Student: How does a small helical binder grip a site where greasy and aromatic side chains lie among charged ones? My target is a bacterial ferritin, and I start from a 64-residue minibinder.

Target: MSKSDLPFHYSDKRISDKMEAALNEQMMTEAAQAQAYLALGSWAEVNNYDGVADFFYKHSAEERNHMFKFLEYINERGGEAKIGAIPAPRDNPSDLESCIEDIWQHELDNSRKIYALVDLALEERDWATFNFLQWFVKEQIEEEALIGDLRDKFSLASREKQDNQNFYSFDRDMSNASQSGEIPREKSLDE

Starting binder: MKKIDFEEVKRGTFGDEVYEANKEKFEAFIKELEEAGVDLHSYSKDQLREIFKIFLRRQEELEQ

This is the structural model for those sequences.
């Protein structure tokens, strides 16, 4: 059946070409983040950081849900979600300190990208996209707070040099953060 | 549910001097959003702070 069967003419694209391209780029950024967290989870498991591994695996799933939110929005507005290649994650970290620093920098970079999309929506007066993006603005604020807290906790644990109990306590804290609901872990497409 | 005091948020984000210097711009921005159907009271205070920061930066760029 053709698009003329709709009660209104929603067949027209209701996001600009520039916004469609930017949203597609962000959709693939979320997919790449999911892949990166998966790789970090595997690395953590091999290195016997089971709590850290659990946290990263769950974060990987969350980033994949973020990708689907963008996919659905692009298609709903009459654009076309374009599923591209996902690059291989960067090399595994050499240690837990570099791992934590890497995820901190990645989350800050993702926040900057989300804010750039909001800026574009304001420029175009694309109020539907502006409102859609606010879910991600809230999510990034919460994500930065969580990762920042974990980074601080790791810095404290590492100052106790060669204290295995401190590293096991940190690993347990990572598992608890994943289970505590400080970051929503129950996001689904049926939201 | 709660009505947010947008003046409190803007003063807390930018300080009194910057807020007063840009008061009319902020009021026009909020009015435009509300007329477009954006429910600013549904956002958290932290979200509003980021929104106002982006707005003010854009205004400063346009004035260059």
């Amino acid at each position: 059946m053709s698009k003329s069967d709709l009660p209104f003419h929603y067949s027209d694209k209701r996001i600009s070409d520039k916004m469609e391209a930017a949203l597609n780029e962000q959709m693939m950024t979320e997919a790449a983040q999911a892949q990166a967290y998966l790789a970090l989870g595997s690395w953590a498991e091999v290195n016997n950081y089971d709590g850290v591994a659990d946290f990263f695996y769950k974060h990987s799933a969350e980033e994949r849900n973020h990708m689907f939110k963008f996919l659905e929005y692009i298609n709903e507005r009459g654009g076309e979600a374009k599923i591209g290649a996902i690059p291989a994650p960067r090399d595994n970290p050499s240690d837990l300190e570099s791992c934590i620093e890497d995820i901190w920098q990645h989350e800050l970079d993702n926040s900057r990208k989300i804010y750039a999309l909001v800026d574009l929506a304001l420029e175009e007066r694309d109020w539907a996209t502006f409102n859609f993006l606010q879910w991600f603005v809230k999510e990034q604020i919460e994500e930065e707070a969580l990762i920042g807290d974990l980074r601080d906790k790791f810095s404290l644990a590492s100052r106790e040099k060669q204290d295995n109990q401190n590293f096991y306590s940190f690993d347990r804290d990572m598992s608890n953060a994943s289970q505590s609901g400080e970051i929503p872990r129950e996001k689904s497409l049926d939201e | 549910m709660k009505k947010i005091d947008f003046e409190e948020v803007k003063r807390g984000t930018f300080g009194d001097e910057v807020y007063e210097a840009n008061k009319e711009k902020f009021e026009a921005f909020i009015k435009e959003l509300e007329e477009a159907g954006v429910d600013l009271h549904s956002y958290s205070k932290d979200q509003l702070r980021e929104i106002f920061k982006i707005f003010l930066r854009r205004q400063e760029e346009l004035e260059q």

Tutor: It has to cover the nonpolar surface without stranding the charges. The structures and binding effects here are all computed, not measured, and may be mistaken. The site is mostly helical, with the target's Y115, V118, L122, W127, F130, V137 and I141 lying among D119, E123, R125, N131, Q134 and K138. The binder meets it with its second and third helices and the loop between them. Residues numbered above 64 always belong to the target. Each mutant is made from, and compared with, the best design so far, which we call the reference.

Student: What happens with D46L and E50R?

Tutor: The pair is predicted to diminish binding, so the starting design remains the reference. In the binder's third helix, D46 rests against the target's I141 and E50 against Y115. The mutant has no reliable pose, so its contacts are unknown and neither mutation can be singled out.

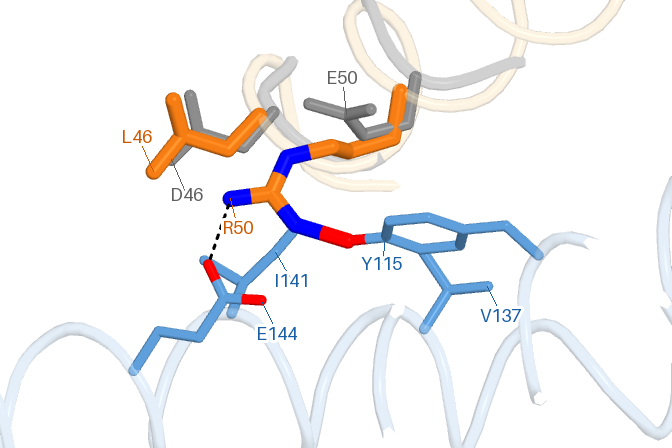
D46L and E50R are shown near the target's Y115, V137, I141 and E144, with old side chains gray, new ones orange and target residues blue. These views use one predicted model apiece and draw its polar contacts as dashes; the discussion ignores those that don't recur across predictions.

Student: And E50Y with I51H?

Tutor: This mutant underperforms badly in silico and is dropped. The binder's I51 lies against the target's F130 and Q134. Histidine may be too polar for that spot, or tyrosine too bulky beside Y115, but no trustworthy pose emerges to settle it.

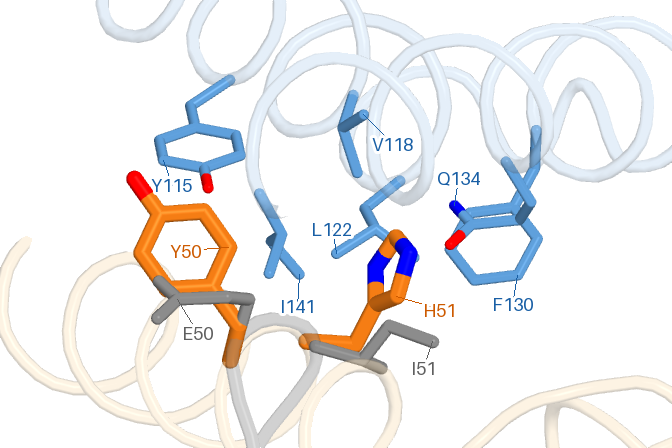
E50Y and I51H are overlaid on the reference pose near the target's Y115, F130, Q134 and I141.

Student: What about Y43A, E50D and I51V?

Tutor: Together they are expected to hurt a great deal, and none is kept. The binder's loop residue Y43 hydrogen-bonds to the target's N131 and leans on Q134. All three replacements are smaller, so they may leave gaps against Y115, F130 and Q134. That is an inference, since the mutant cannot be placed with confidence.

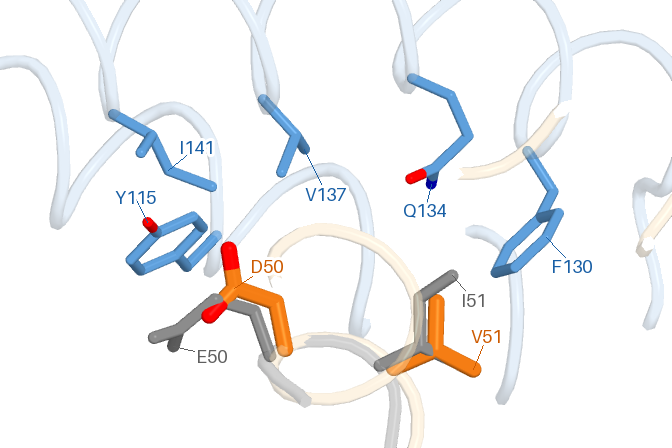
E50D and I51V are overlaid on the reference pose near the target's Y115, F130 and Q134.

Student: How does L62E fare?

Tutor: Predicted binding is essentially unchanged, so the reference stands. Near the end of the binder's third helix, neither leucine nor glutamate makes lasting contact with the target.

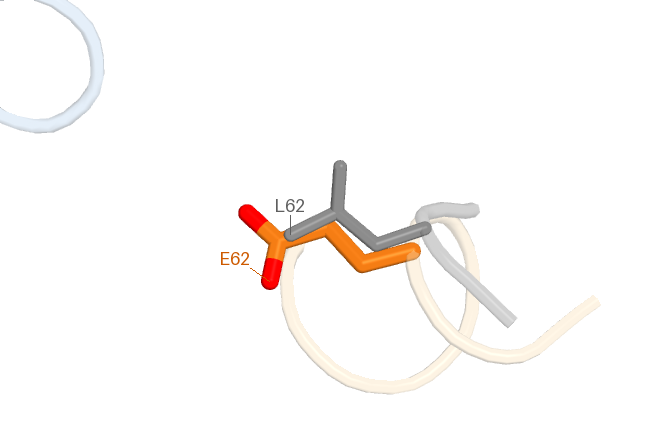
L62E is shown with no target residue near enough to draw.

Student: What does L33H do?

Tutor: It is expected to hurt, and we keep leucine. L33, in the binder's second helix, sits against the target's W127 and F130. The histidine mutant has no dependable pose. Plausibly, its polar ring gives up water without finding a hydrogen-bond partner among those aromatics.

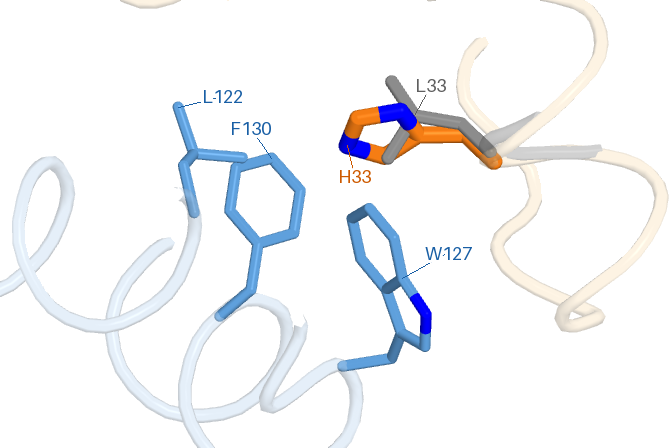
L33H is shown with the target's L122, W127 and F130.

Student: And R58L?

Tutor: It is predicted to diminish binding sharply and is discarded. From the third helix, the binder's R58 lies along the target's E123 and forms a salt bridge with it. Leucine can neither reach as far nor pair with an acid, which may explain why no clear pose survives.

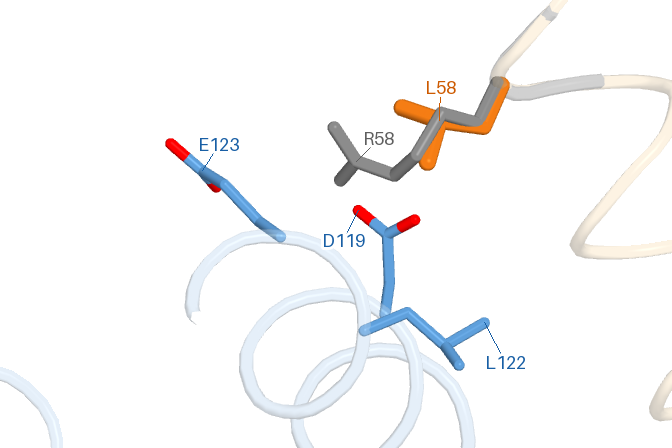
R58L is overlaid on the reference pose near the target's D119, L122 and E123.

Student: What comes of E50I?

Tutor: It outperforms the starting design in silico and becomes the reference. Glutamate touched only the target's Y115, whereas isoleucine also reaches V137 and I141. A branched hydrocarbon seems to suit this nonpolar patch, and it brings no charge to bury. The earlier arginine, tyrosine and aspartate fit that reading, though each came with other mutations.

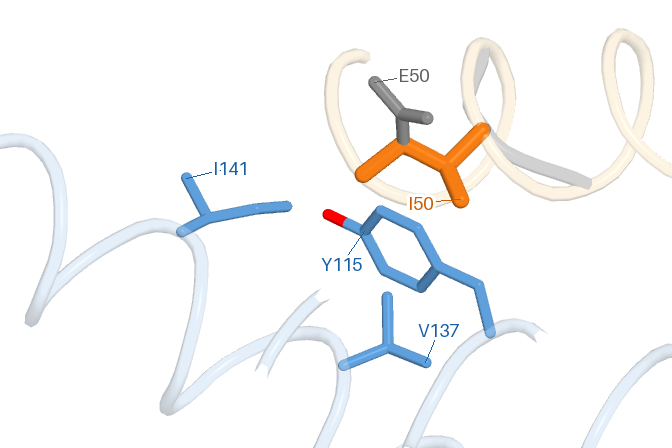
E50I is shown with the target's Y115, V137 and I141.

Student: What about Y43M with L62E?

Tutor: The combination is predicted to boost binding, and both carry forward. The binder's M43 stays against the target's Q134 but gives up tyrosine's hydrogen bond to N131, while E62 still has no steady partner. The binder's Q47 gains a hydrogen bond to Q134 and trades contact with K138 for V137, and R58 now touches L122. Since L62E alone made little difference on an earlier reference, methionine is the likelier cause, perhaps because its flexibility lets neighbours settle.

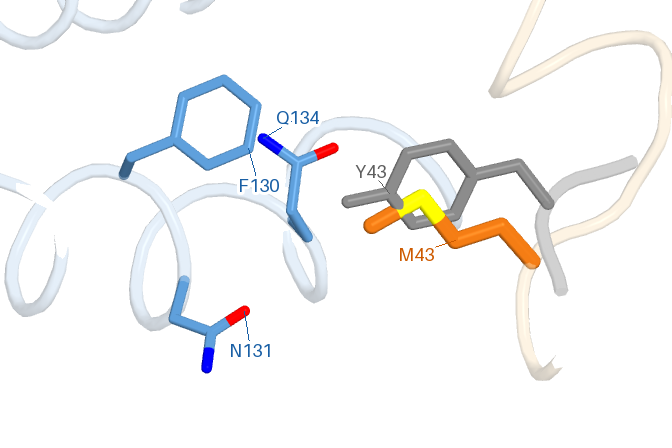
Y43M is shown with the target's F130, N131 and Q134.

Student: How does L33A do?

Tutor: It is expected to help, and it joins the reference. Alanine loses the target's F130 but keeps W127. Meanwhile the binder's F29 gains contact with W127, E32 hydrogen-bonds to it, and Q47 reaches I141. A smaller side chain may let the second helix nestle closer to the tryptophan. With histidine's result, this suggests that position 33 prefers something small and nonpolar.

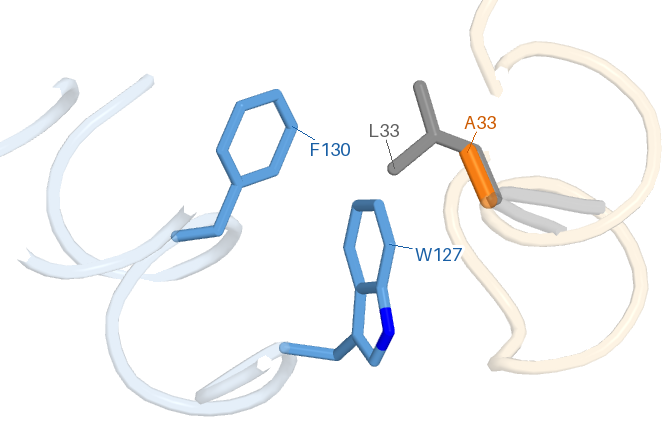
L33A is shown with the target's W127 and F130.

Student: What about E32R, I54R and R58E?

Tutor: In silico this mutant underperforms by a wide margin, so the reference holds. The binder's E32 pairs with the target's R125, and R58 now pairs with both D119 and E123. Reversing them would bring like charges together. I54R also puts a charge where isoleucine covers Y115 and V118, beside D119. Any of these could matter, and there is no credible pose to separate them.

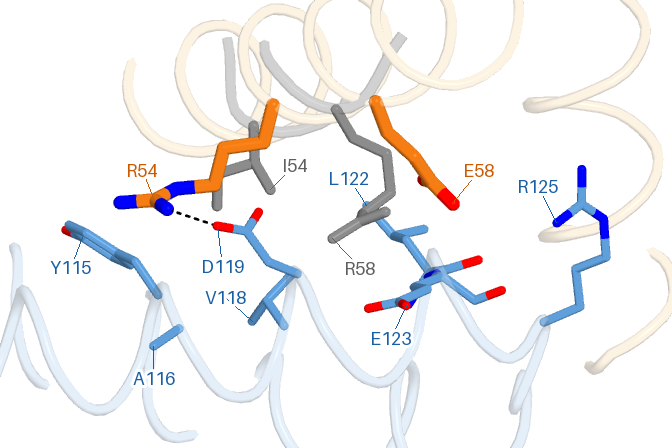
I54R and R58E are shown with the target's Y115, V118, D119, L122 and E123.

Student: And A28G, D46A and E60L?

Tutor: Predicted binding stays about level, and the set is not adopted. Alanine at the binder's position 46 still touches the target's I141 and removes an acid that lay near D190. The binder's E61 also no longer sits close to D119. Easing those like-charge encounters sounds useful, yet brings no net gain here. Positions 28 and 60 have no stable target contact before or after.

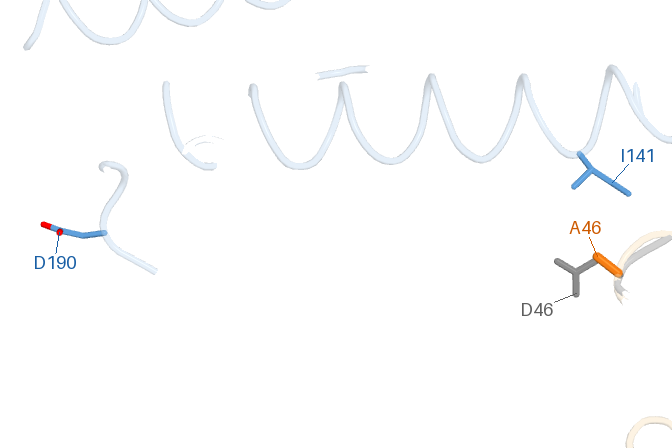
D46A is shown with the target's I141 and D190.

Student: What about K10M, D46A and E60L?

Tutor: This set is predicted to boost binding, and all three enter the reference. The same like-charge encounters disappear, and the binder's A46 only grazes the target's I141. The difference from the previous mutant is methionine at 10, in the first helix, and alanine retained at 28. Neither position holds the target, so contacts do not explain the gap. Glycine might have loosened the second helix and masked a benefit, or M10 might help the fold.

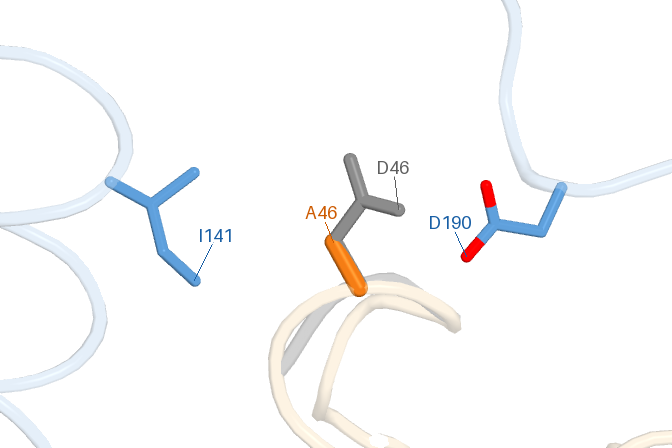
D46A is shown beside the target's I141 and D190.

Student: How do M1F, E32Q and Q47M fare?

Tutor: They underperform in silico and are left out. The binder's Q32 loses the salt bridge to the target's R125 and the hydrogen bond to W127, now just brushing that ring. M47 lies against Q134, V137, K138 and I141, but cannot make glutamine's hydrogen bonds to Q134. Position 1 stays off the interface. The added packing apparently fails to repay the lost polar bonds, though the cost cannot be assigned to one mutation.

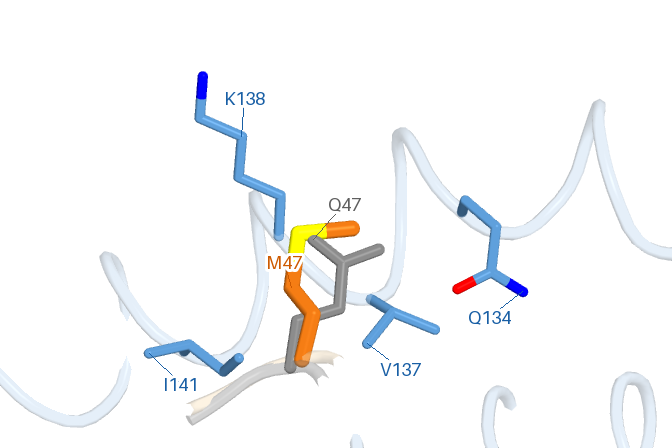
Q47M is shown with the target's Q134, V137, K138 and I141.

Student: What do G12E and R57H do?

Tutor: They are expected neither to help nor to hurt appreciably, so the reference is unchanged. Neither binder position, in the first and third helices respectively, engages the target consistently with either side chain.

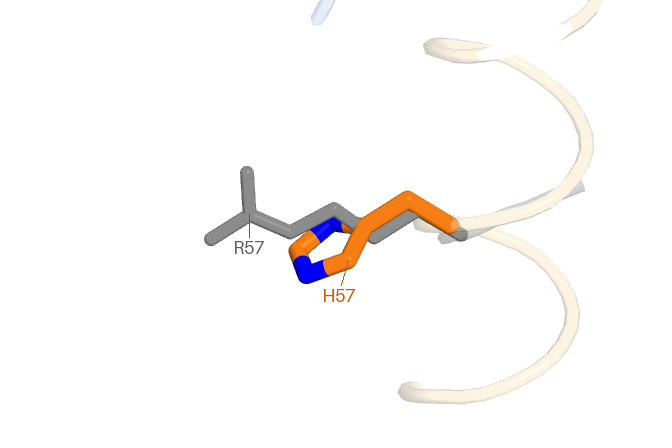
R57H is shown with no target residue near enough to draw.

Student: And F29M, R57H and Q59M?

Tutor: This mutant outperforms the reference in silico and replaces it. The binder's M29 keeps the target's W127 but releases L122, which I54 and F55 now touch, with F55 also reaching F130. H57 skims D119, and M59 has no steady contact. Q47 and R58 lose their hydrogen bonds to the target's backbone, and R58 loses its salt bridge to E123. Removing the ring at 29 may make room for the third helix to pack, but no mutant isolates that change.

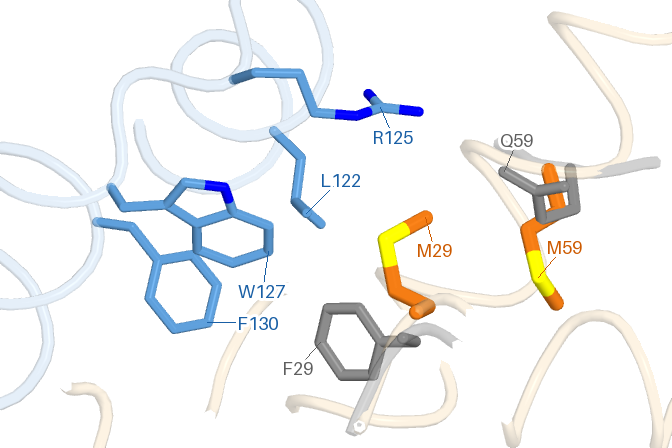
F29M and Q59M are shown with the target's L122, R125, W127 and F130.

Student: Which design is best overall?

Tutor: That last one, which far outperforms the start in silico and has a confidently predicted interface. It carries K10M, F29M, L33A, Y43M, D46A, E50I, R57H, Q59M, E60L and L62E.

Final binder: MKKIDFEEVMRGTFGDEVYEANKEKFEAMIKEAEEAGVDLHSMSKAQLRIIFKIFLHRMLEEEQ

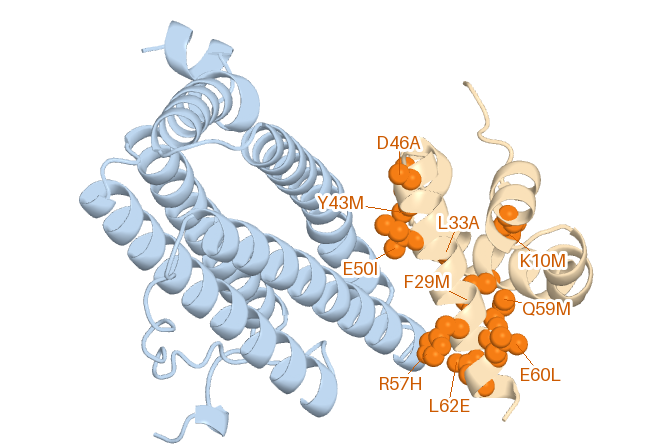
The whole final complex shows the target in pale blue and the binder in pale orange, with side chains that differ from the start as orange spheres.

Student: So what does this target want from a binder?

Tutor: The predictions favor a nonpolar centre with matched polar groups around it. The binder's I50 covers the target's Y115, V137 and I141, while I51, I54 and F55 spread over V118, L122 and F130. W127 is met by M29 and the small A33 and A36. In the loop, V38 touches F130 and flexible M43 lies on Q134.

Around that centre, they favor an acid at 32 for the target's R125 and W127, glutamine at 47 to hydrogen-bond with Q134, and arginine at 58 beside D119 and E123. In the final model R58 pairs with D119, and E62 also pairs with R125.

They disfavor histidine at 33 and leucine at 58. Less certainly, because these mutations came in groups, they argue against polar or charged replacements at 50, 51 and 54, shrinking 43, 50 and 51 together, reversing the charges at 32 and 58, and giving up the polar bonds at 32 and 47.